# Side-chain changes in a minibinder against a cupin protein

The target was a cupin type-2 domain-containing protein, of which this sequence may be a single domain: MIDKIKWDQVTEEWVSPNISRRLVYLNNVMVAKLFLRKGTFVPEHHHESEQITWVFKGALEFQIEGRKVVVGEGQVLPIPSNVPHAATALEDTEEVDIFSPIRRDWLEGKDTYLRRT

The starting design was a minibinder of 87 residues: SPLTPEERAEARASRRESIQNLQQYIERLLATMERNGGNPGLMLQLRQRLKVLEQVVQEARAAGEPDLATAEVREAMRRARDYLANN

The predicted pose of the binder on its target:
């Protein structure tokens, strides 16, 4: 049965002391709601999934294509498939990542690059 | 080209890790719902993770590794299916 879900009802997974995520997904699309504590560094990685990052509070500084790109409140960053990127939370940040295809690596626990953040 | 023996062993280890992680996540969801009751969000999470675990188990079978679906994995899947069927 299709029905609405509150984000508060979705399991919050703390992948490290500094990053949590809540995941809602279908076969081909995933929406991840993330919280990152100020100063958190997400090491450079890449993945097949296309990604759109949408910052709702705070700011992320991405390292991408040899550049630094700050994504602040109300801004989005489209990241094409397999483009390497790293990120630093400049403030406590609430953001949403949209992925297609879904991040099966996250669901299968193959996200070790996050677990030491 | 076909996988080397080393590549095959690495793929098997990776698949085992995936199955174990999914099993553990499902077991935590079930424990939470048994302790605190379910809700639409937890039900969705359980259904979605069970679907992924079923997919990885099928991939293991296709790779000739049906033994990766251990008795514990099969029990977790059974418990998840039963919970979803009864709630």
């Amino acid at each position: 049965m299709i029905d609405k879900i509150k984000w508060d009802q979705v399991t919050e997974e703390w992948v490290s002391p500094n990053i949590s995520r809540r995941l809602v997904y279908l076969n081909n699309v995933m929406v991840a709601k993330l919280f990152l504590r100020k100063g958190t560094f997400v090491p450079e990685h890449h993945h097949e999934s296309e990604q759109i990052t949408w910052v709702f509070k705070g700011a992320l500084e991405f390292q991408i294509e040899g550049r630094k790109v700050v994504v602040g409140e109300g801004q989005v960053l489209p990241i094409p498939s397999n483009v390497p990127h790293a990120a630093t939370a400049l403030e406590d940040t609430e953001e949403v990542d949209i992925f297609s295809p879904i991040r099966r690596d996250w669901l299968e626990g193959k996200d070790t690059y996050l677990r030491r953040t | 080209s076909p996988l080397t023996p080393e590549e095959r062993a690495e793929a098997r280890a990776s698949r085992r890790e995936s199955i174990q992680n999914l099993q553990q996540y499902i077991e935590r969801l079930l424990a939470t719902m048994e302790r605190n009751g379910g809700n639409p969000g937890l039900m969705l999470q359980l259904r979605q993770r069970l679907k992924v675990l079923e997919q990885v188990v099928q991939e293991a079978r296709a790779a000739g590794e049906p033994d990766l679906a251990t008795a514990e994995v099969r029990e977790a899947m059974r418990r998840a299916r039963d919970y979803l069927a009864n709630n």

The site combined the target's strand and loop from Leu23 to Asn27, its nearby Ile5, and its helix and loop from Arg104 to Lys110. From helix 1 of the binder, Ser14, Glu17, Ser18, Asn21 and Leu22 gathered around target Glu108, Gly109 and Lys110. Helix 2 crossed the rest of the site, from binder Leu44, which lay against target Ile5, to binder Glu59, which formed a salt bridge with target Arg104.

All structures and binding effects described here were inferred by computation, not observed in experiments. Each step changed binder residues in the best design so far and was judged against that design.

## 1. Leu22→Arg

With Leu22→Arg, in helix 1, predicted binding was greatly reduced. The leucine had rested against target Glu108, and the variant could not be placed reliably on the target. An arginine might seem a natural partner for a glutamate, but proximity does not guarantee a salt bridge, and the long, charged side chain may not have fitted. Leu22 stayed.

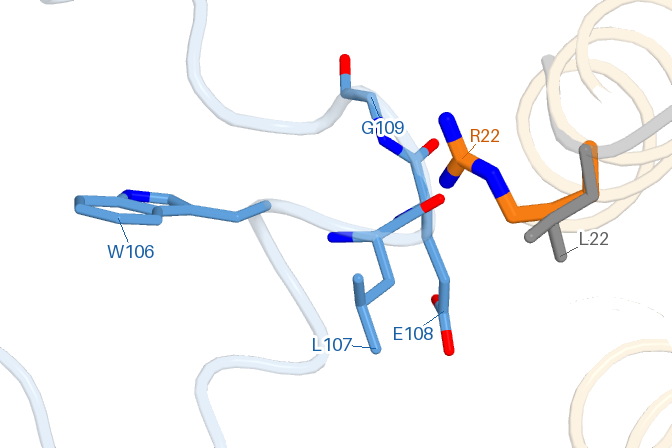
Leu22→Arg laid onto the earlier design's pose, with the old side chain in gray, the new one in orange, and target Trp106, Leu107, Glu108 and Gly109 in blue. The close-ups each come from a single predicted structure, whose polar contacts are dashed; the text counts only contacts that most of the models share.

## 2. Ser14→His/Glu59→Arg

Ser14→His/Glu59→Arg, one change in each helix, was predicted to be roughly neutral. Binder Ser14 had hydrogen-bonded to target Lys110, whereas histidine only grazed it and target Glu108. The charge reversal at position 59 traded the salt bridge with target Arg104 for one with target Glu108.

The binder shifted, losing some hydrogen bonds from its Ser18 and Asn21 and gaining others, including one from its own Tyr25 to target Glu13. Gains and losses may have cancelled out. Neither change was kept.

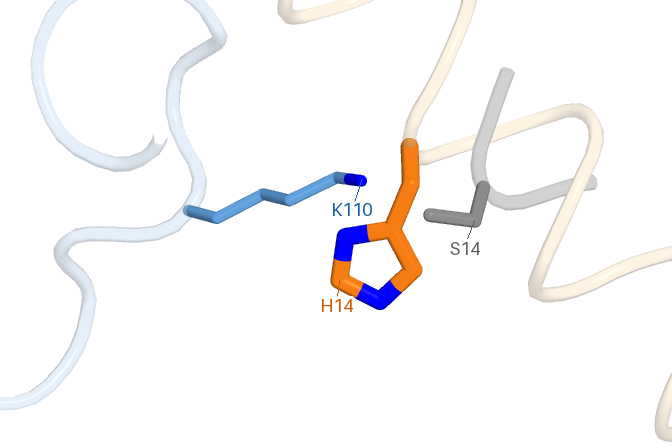
Ser14→His beside target Lys110.

## 3. Gln45→Tyr

After Gln45→Tyr, in helix 2, computed binding went down sharply. The glutamine had made a hydrogen bond to the backbone of target Leu23. No dependable model of the new complex emerged, so it is only an inference that a rigid ring was harder to accommodate than a flexible amide. The change was discarded.

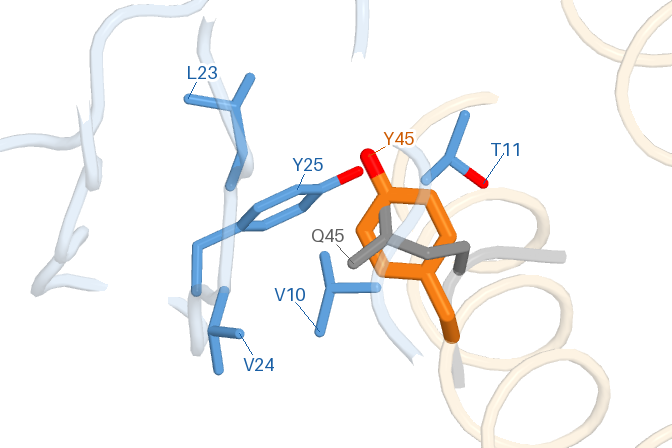
Gln45→Tyr laid onto the earlier pose, with target Val10, Thr11, Leu23, Val24 and Tyr25.

## 4. Gln45→Leu/Gln48→Met

Gln45→Leu/Gln48→Met, on neighbouring turns of helix 2, improved predicted binding. The glutamines had hydrogen-bonded to the target backbone at Leu23 and Tyr25, respectively. In their place, binder Leu45 packed against target Val10 and Tyr25, while Met48 kept the packing on target Tyr25 and extended it to Leu26. Among other rearrangements, binder Glu17 gained a salt bridge with target Lys110, and binder Leu22 reached target Leu107.

Covering nonpolar surface probably outweighed the lost hydrogen bonds, although neither change could be credited alone. Both were carried forward.

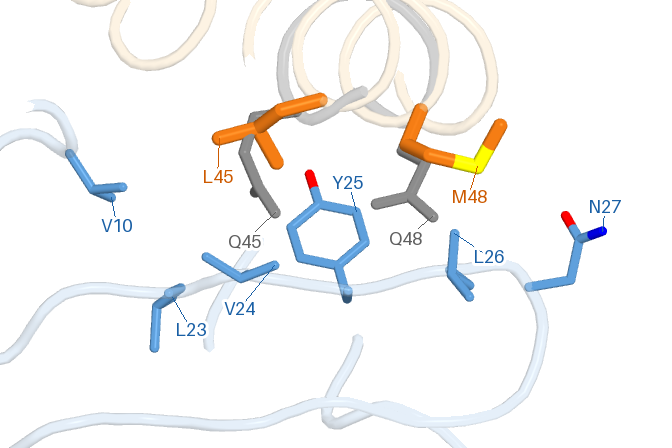
Gln45→Leu/Gln48→Met, with the old binder laid onto the new pose, near target Val10, Leu23, Tyr25 and Leu26.

## 5. Asn21→Thr/Leu45→Tyr

The pair Asn21→Thr/Leu45→Tyr was predicted to be deleterious. In helix 1, Asn21 had hydrogen-bonded to the backbone of target Leu107 and touched target Glu108 and Gly109; the shorter threonine retained only the Glu108 contact. Binder Tyr45 lay against target Val10, Thr11 and Leu23 and bonded to the Leu23 backbone.

The binder also moved, and its Tyr25 and Arg28 lost packing contacts. These losses may have outweighed what the new ring added, but the two effects could not be separated. The pair was dropped.

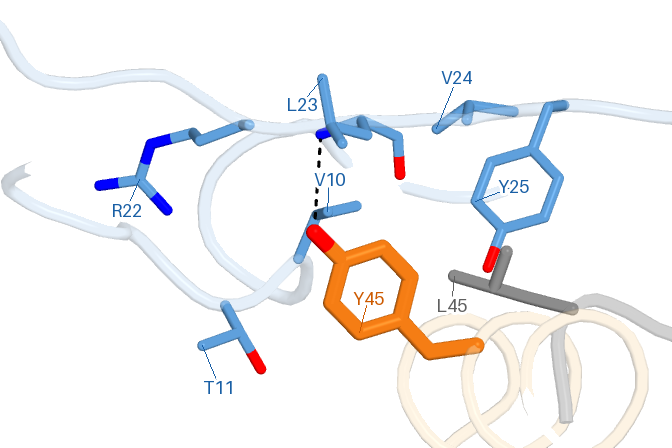
Leu45→Tyr among target Val10, Thr11 and Arg22 to Tyr25.

## 6. Leu45→Glu

With Leu45→Glu, computed binding went up. The glutamate gave up leucine's contact with target Tyr25 but stayed against target Val10, and it both packed on target Thr11 and hydrogen-bonded to its backbone and side chain. This mixed surface plausibly suited a side chain with a nonpolar stem and a tip that accepts hydrogen bonds.

As the binder settled into a new position, its Asn39 met target Gln9 and its Leu44 met target Ile5, while its Tyr25 left target Glu13 and Leu107. Glu45 joined Met48 in the best design so far.

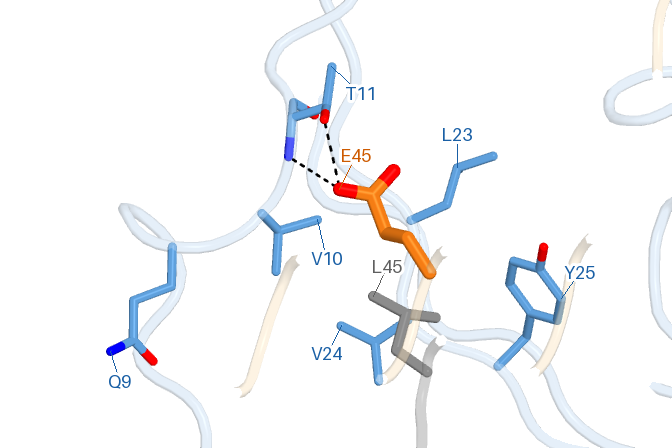
Leu45→Glu with target Gln9, Val10, Thr11 and Leu23 to Tyr25.

## 7. Pro40→Trp/Glu59→Asn

Pro40→Trp/Glu59→Asn, toward opposite ends of helix 2, strongly reduced predicted binding. The proline had made only glancing contact, whereas tryptophan lay against target Ile2, Asp3 and Ile5 and hydrogen-bonded to the Asp3 backbone. Binder Asn59, however, lost the salt bridge to target Arg104, and binder Asn39, Leu44 and Glu45 lost packing on target Gln9, Ile5 and Thr11, respectively.

The large ring may have gained its contacts at its neighbours' expense, though the missing salt bridge could also have mattered. Neither change was retained.

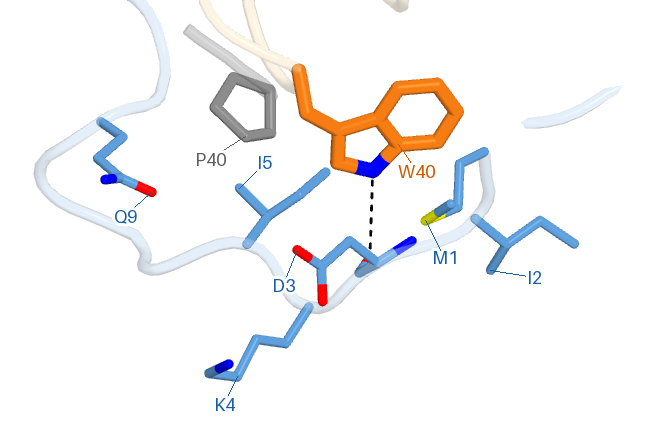
Pro40→Trp near target Met1 to Ile5 and Gln9.

## 8. Met48→Trp

For Met48→Trp, in helix 2, predicted binding was reduced. Tryptophan touched target Tyr25 and Leu26, as methionine had, and reached target Asn27 as well, so the contacts did not explain the decline. A flexible side chain may simply have followed this surface more closely. Met48 remained.

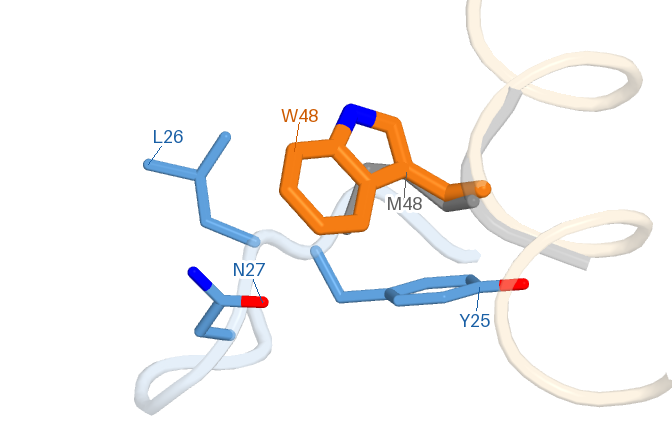
Met48→Trp against target Tyr25, Leu26 and Asn27.

## 9. Glu45→Arg

The charge reversal Glu45→Arg was predicted to be highly deleterious, and the variant had no convincing bound arrangement. Arginine is longer than glutamate, and its side chain donates hydrogen bonds instead of accepting them, so it probably could not reproduce the pairing with target Thr11. Glu45 was kept.

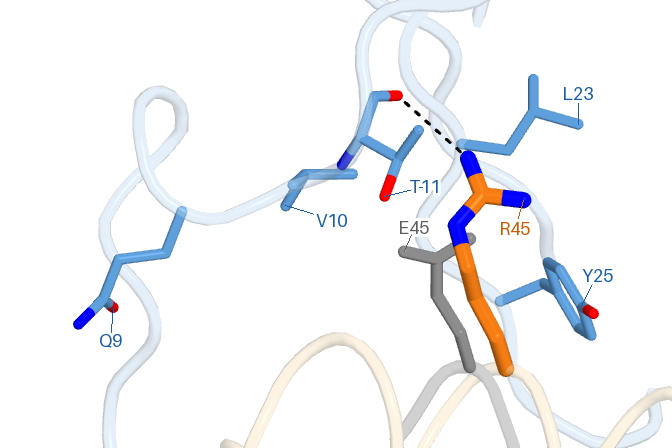
Glu45→Arg with target Gln9, Val10, Thr11, Leu23 and Tyr25.

## 10. Asn39→His

When Asn39→His was made in the loop before helix 2, computed binding went down. Both side chains rested on target Gln9, leaving no clear cause in the contacts. The asparagine stayed.

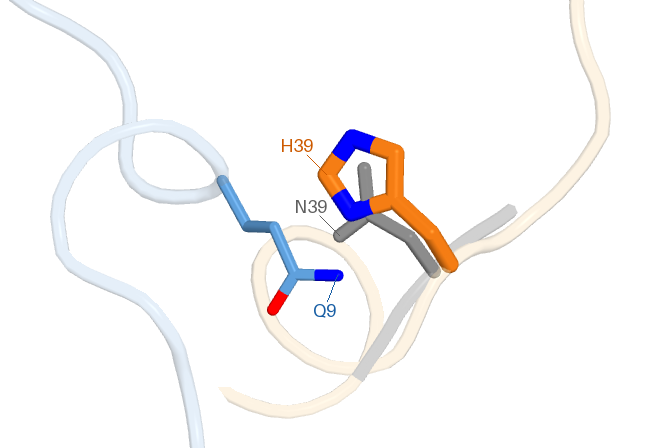
Asn39→His next to target Gln9.

## 11. Arg49→Phe

Arg49→Phe, in helix 2, brought a large reduction in predicted binding. The arginine had hydrogen-bonded to target Tyr25 while leaning on target Leu107. Phenylalanine offers nonpolar surface but cannot make that bond, and its ring may have fitted poorly; the modelled complex was too uncertain to tell. The change was set aside.

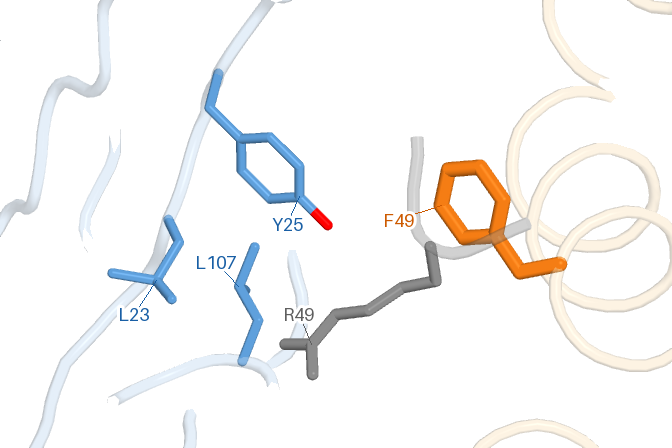
Arg49→Phe laid onto the earlier pose, with target Leu23, Tyr25 and Leu107.

## 12. Glu45→Ser

Glu45→Ser was predicted to be deleterious. Serine only brushed target Thr11 and Tyr25, without glutamate's hydrogen bonds or its packing on target Val10. Polarity alone was apparently insufficient when the side chain was too short to span the gap. The design kept its glutamate.

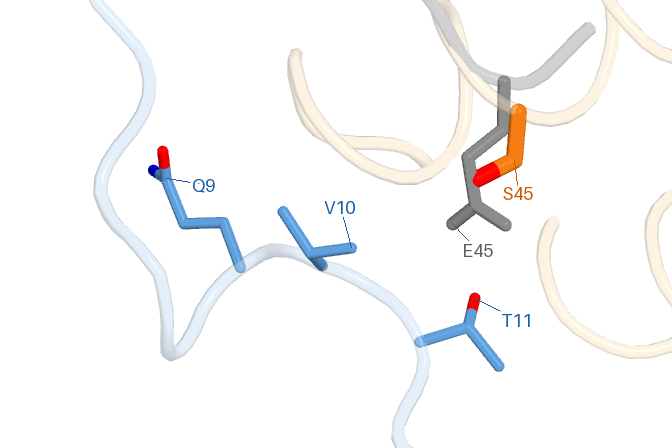
Glu45→Ser facing target Gln9, Val10 and Thr11.

## 13. Asn39→Leu

Following Asn39→Leu, computed binding went down steeply. The loop residue lost its contact with target Gln9 and found no lasting replacement, although binder Asn21 gained packing on target Gly109. Since histidine had preserved the Gln9 contact and still fared worse, the loop's shape may also have mattered: asparagine readily adopts backbone angles that are less favorable for most other residues. Asn39 was retained.

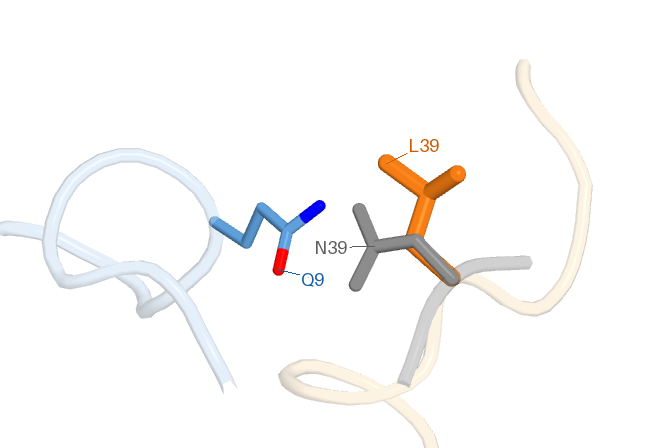
Asn39→Leu with target Gln9.

## 14. Ser14→Ile/Glu45→Ile

Ser14→Ile/Glu45→Ile reduced predicted binding severely, and the binder's position could no longer be assigned with confidence. The old side chains had hydrogen-bonded to target Lys110 and Thr11, respectively, which isoleucine's branched hydrocarbon cannot do. Either change, or both, could have been responsible, and neither was carried forward.

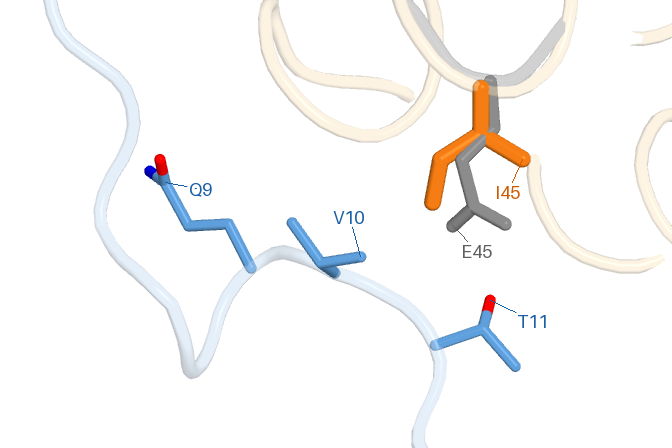
Glu45→Ile laid onto the earlier pose, beside target Gln9, Val10 and Thr11.

## 15. Ser18→Asn/Met48→Phe

Together, Ser18→Asn/Met48→Phe were predicted to be strongly deleterious. Binder Ser18 had hydrogen-bonded to target Glu108 and Lys110, and binder Met48 had covered target Tyr25 and Leu26. Extra bulk at the first position or stiffness at the second may have spoiled the fit, but there was no trustworthy structure to inspect. Both changes were dropped.

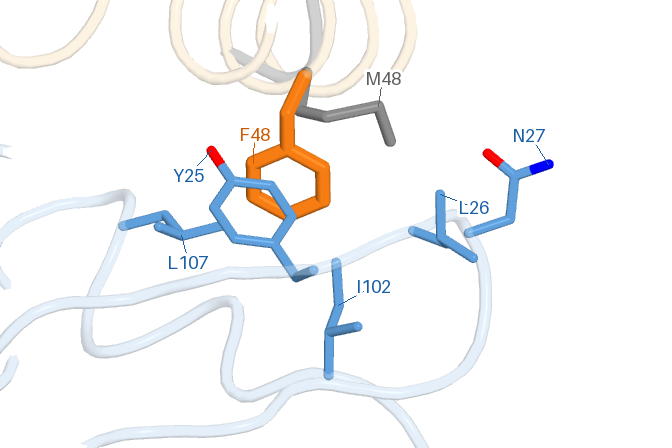
Met48→Phe laid onto the earlier pose, with target Tyr25, Leu26, Asn27, Ile102 and Leu107.

## 16. Leu44→Phe

With Leu44→Phe, in helix 2, predicted binding was greatly improved. Leucine had packed only on target Ile5, whereas phenylalanine spanned target Ile5 and Val24. Elsewhere, binder Asn21 gained contact with target Gly109, and binder Val56 lost contact with target Glu108.

The broader ring probably buried a hydrophobic patch that leucine had only partly covered, and it left the hydrogen bonds of binder Glu45 intact. Phe44 entered the best design so far.

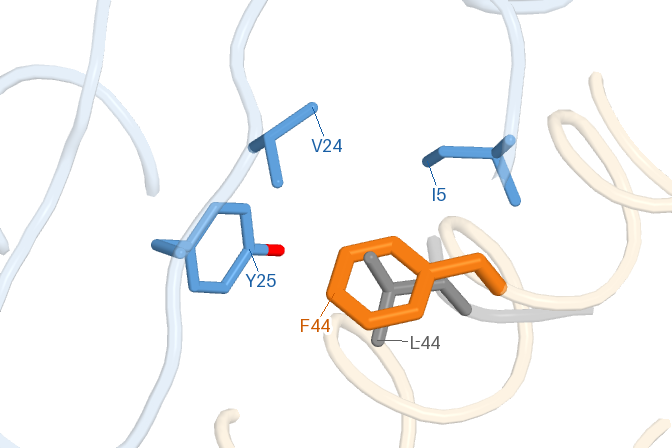
Leu44→Phe with target Ile5, Val24 and Tyr25.

## 17. Arg49→Met

After Arg49→Met, computed binding went down. Methionine made only marginal contact with target Tyr25 and Leu107, where arginine had supplied a hydrogen bond and packing, and binder Asn21 lost its contact with target Gly109. Taken with the phenylalanine variant, this suggested that position 49 benefited from both length and a polar tip. Arg49 stayed.

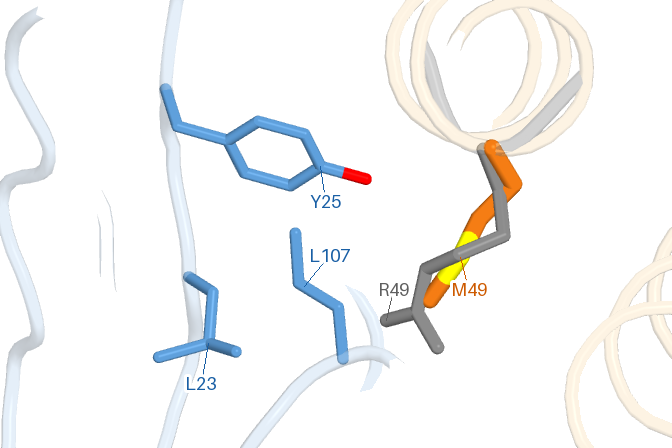
Arg49→Met near target Leu23, Tyr25 and Leu107.

## The final design and what the target favors

The best design overall came from step 16 and had this sequence: SPLTPEERAEARASRRESIQNLQQYIERLLATMERNGGNPGLMFELRMRLKVLEQVVQEARAAGEPDLATAEVREAMRRARDYLANN

It differed from the start by Leu44→Phe/Gln45→Glu/Gln48→Met, all in helix 2. Its predicted binding was greatly improved over the starting design, and its interface was modelled with confidence.

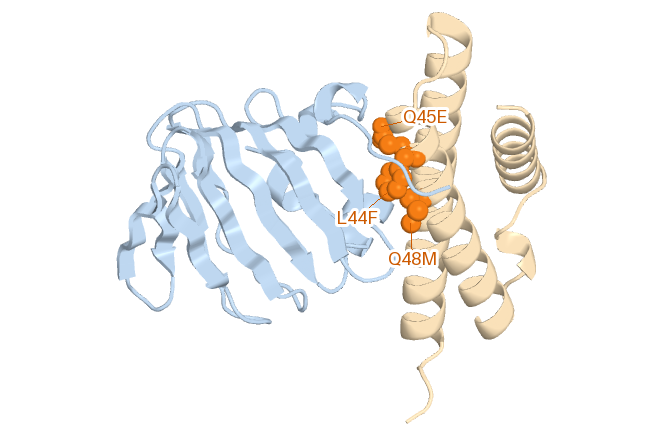
The whole final complex, with the target in pale blue, the binder in pale orange, and the side chains from Leu44→Phe/Gln45→Glu/Gln48→Met as orange spheres.

Along helix 2, the predictions favored a mixture of nonpolar packing and well-placed polar groups. They preferred an aromatic phenylalanine at binder position 44 over target Ile5 and Val24, and a flexible methionine at 48 over target Tyr25 and Leu26. At binder position 45 they preferred glutamate, long enough to lie on target Val10 and hydrogen-bond to target Thr11. Binder Arg49 linked target Tyr25 and Leu107, and Asn39, beside target Gln9, was the best residue tried in the binder's loop.

The remaining contacts were largely polar. Binder Ser14, Glu17, Ser18 and Asn21 held the target's Glu108 to Lys110 segment, with binder Leu22 packed alongside, while binder Lys51 and Glu59 paired with target Asn27 and Arg104. Apart from Leu22, these were changed only in pairs or not at all, so their preferences were less certain.

The predictions argued against arginine at binder position 22, histidine or leucine at 39, bulky, positive or very short side chains at 45, tryptophan at 48, and nonpolar replacements at 49. Added bulk was favored where it reached neighbouring nonpolar surface and preserved the polar contacts around it.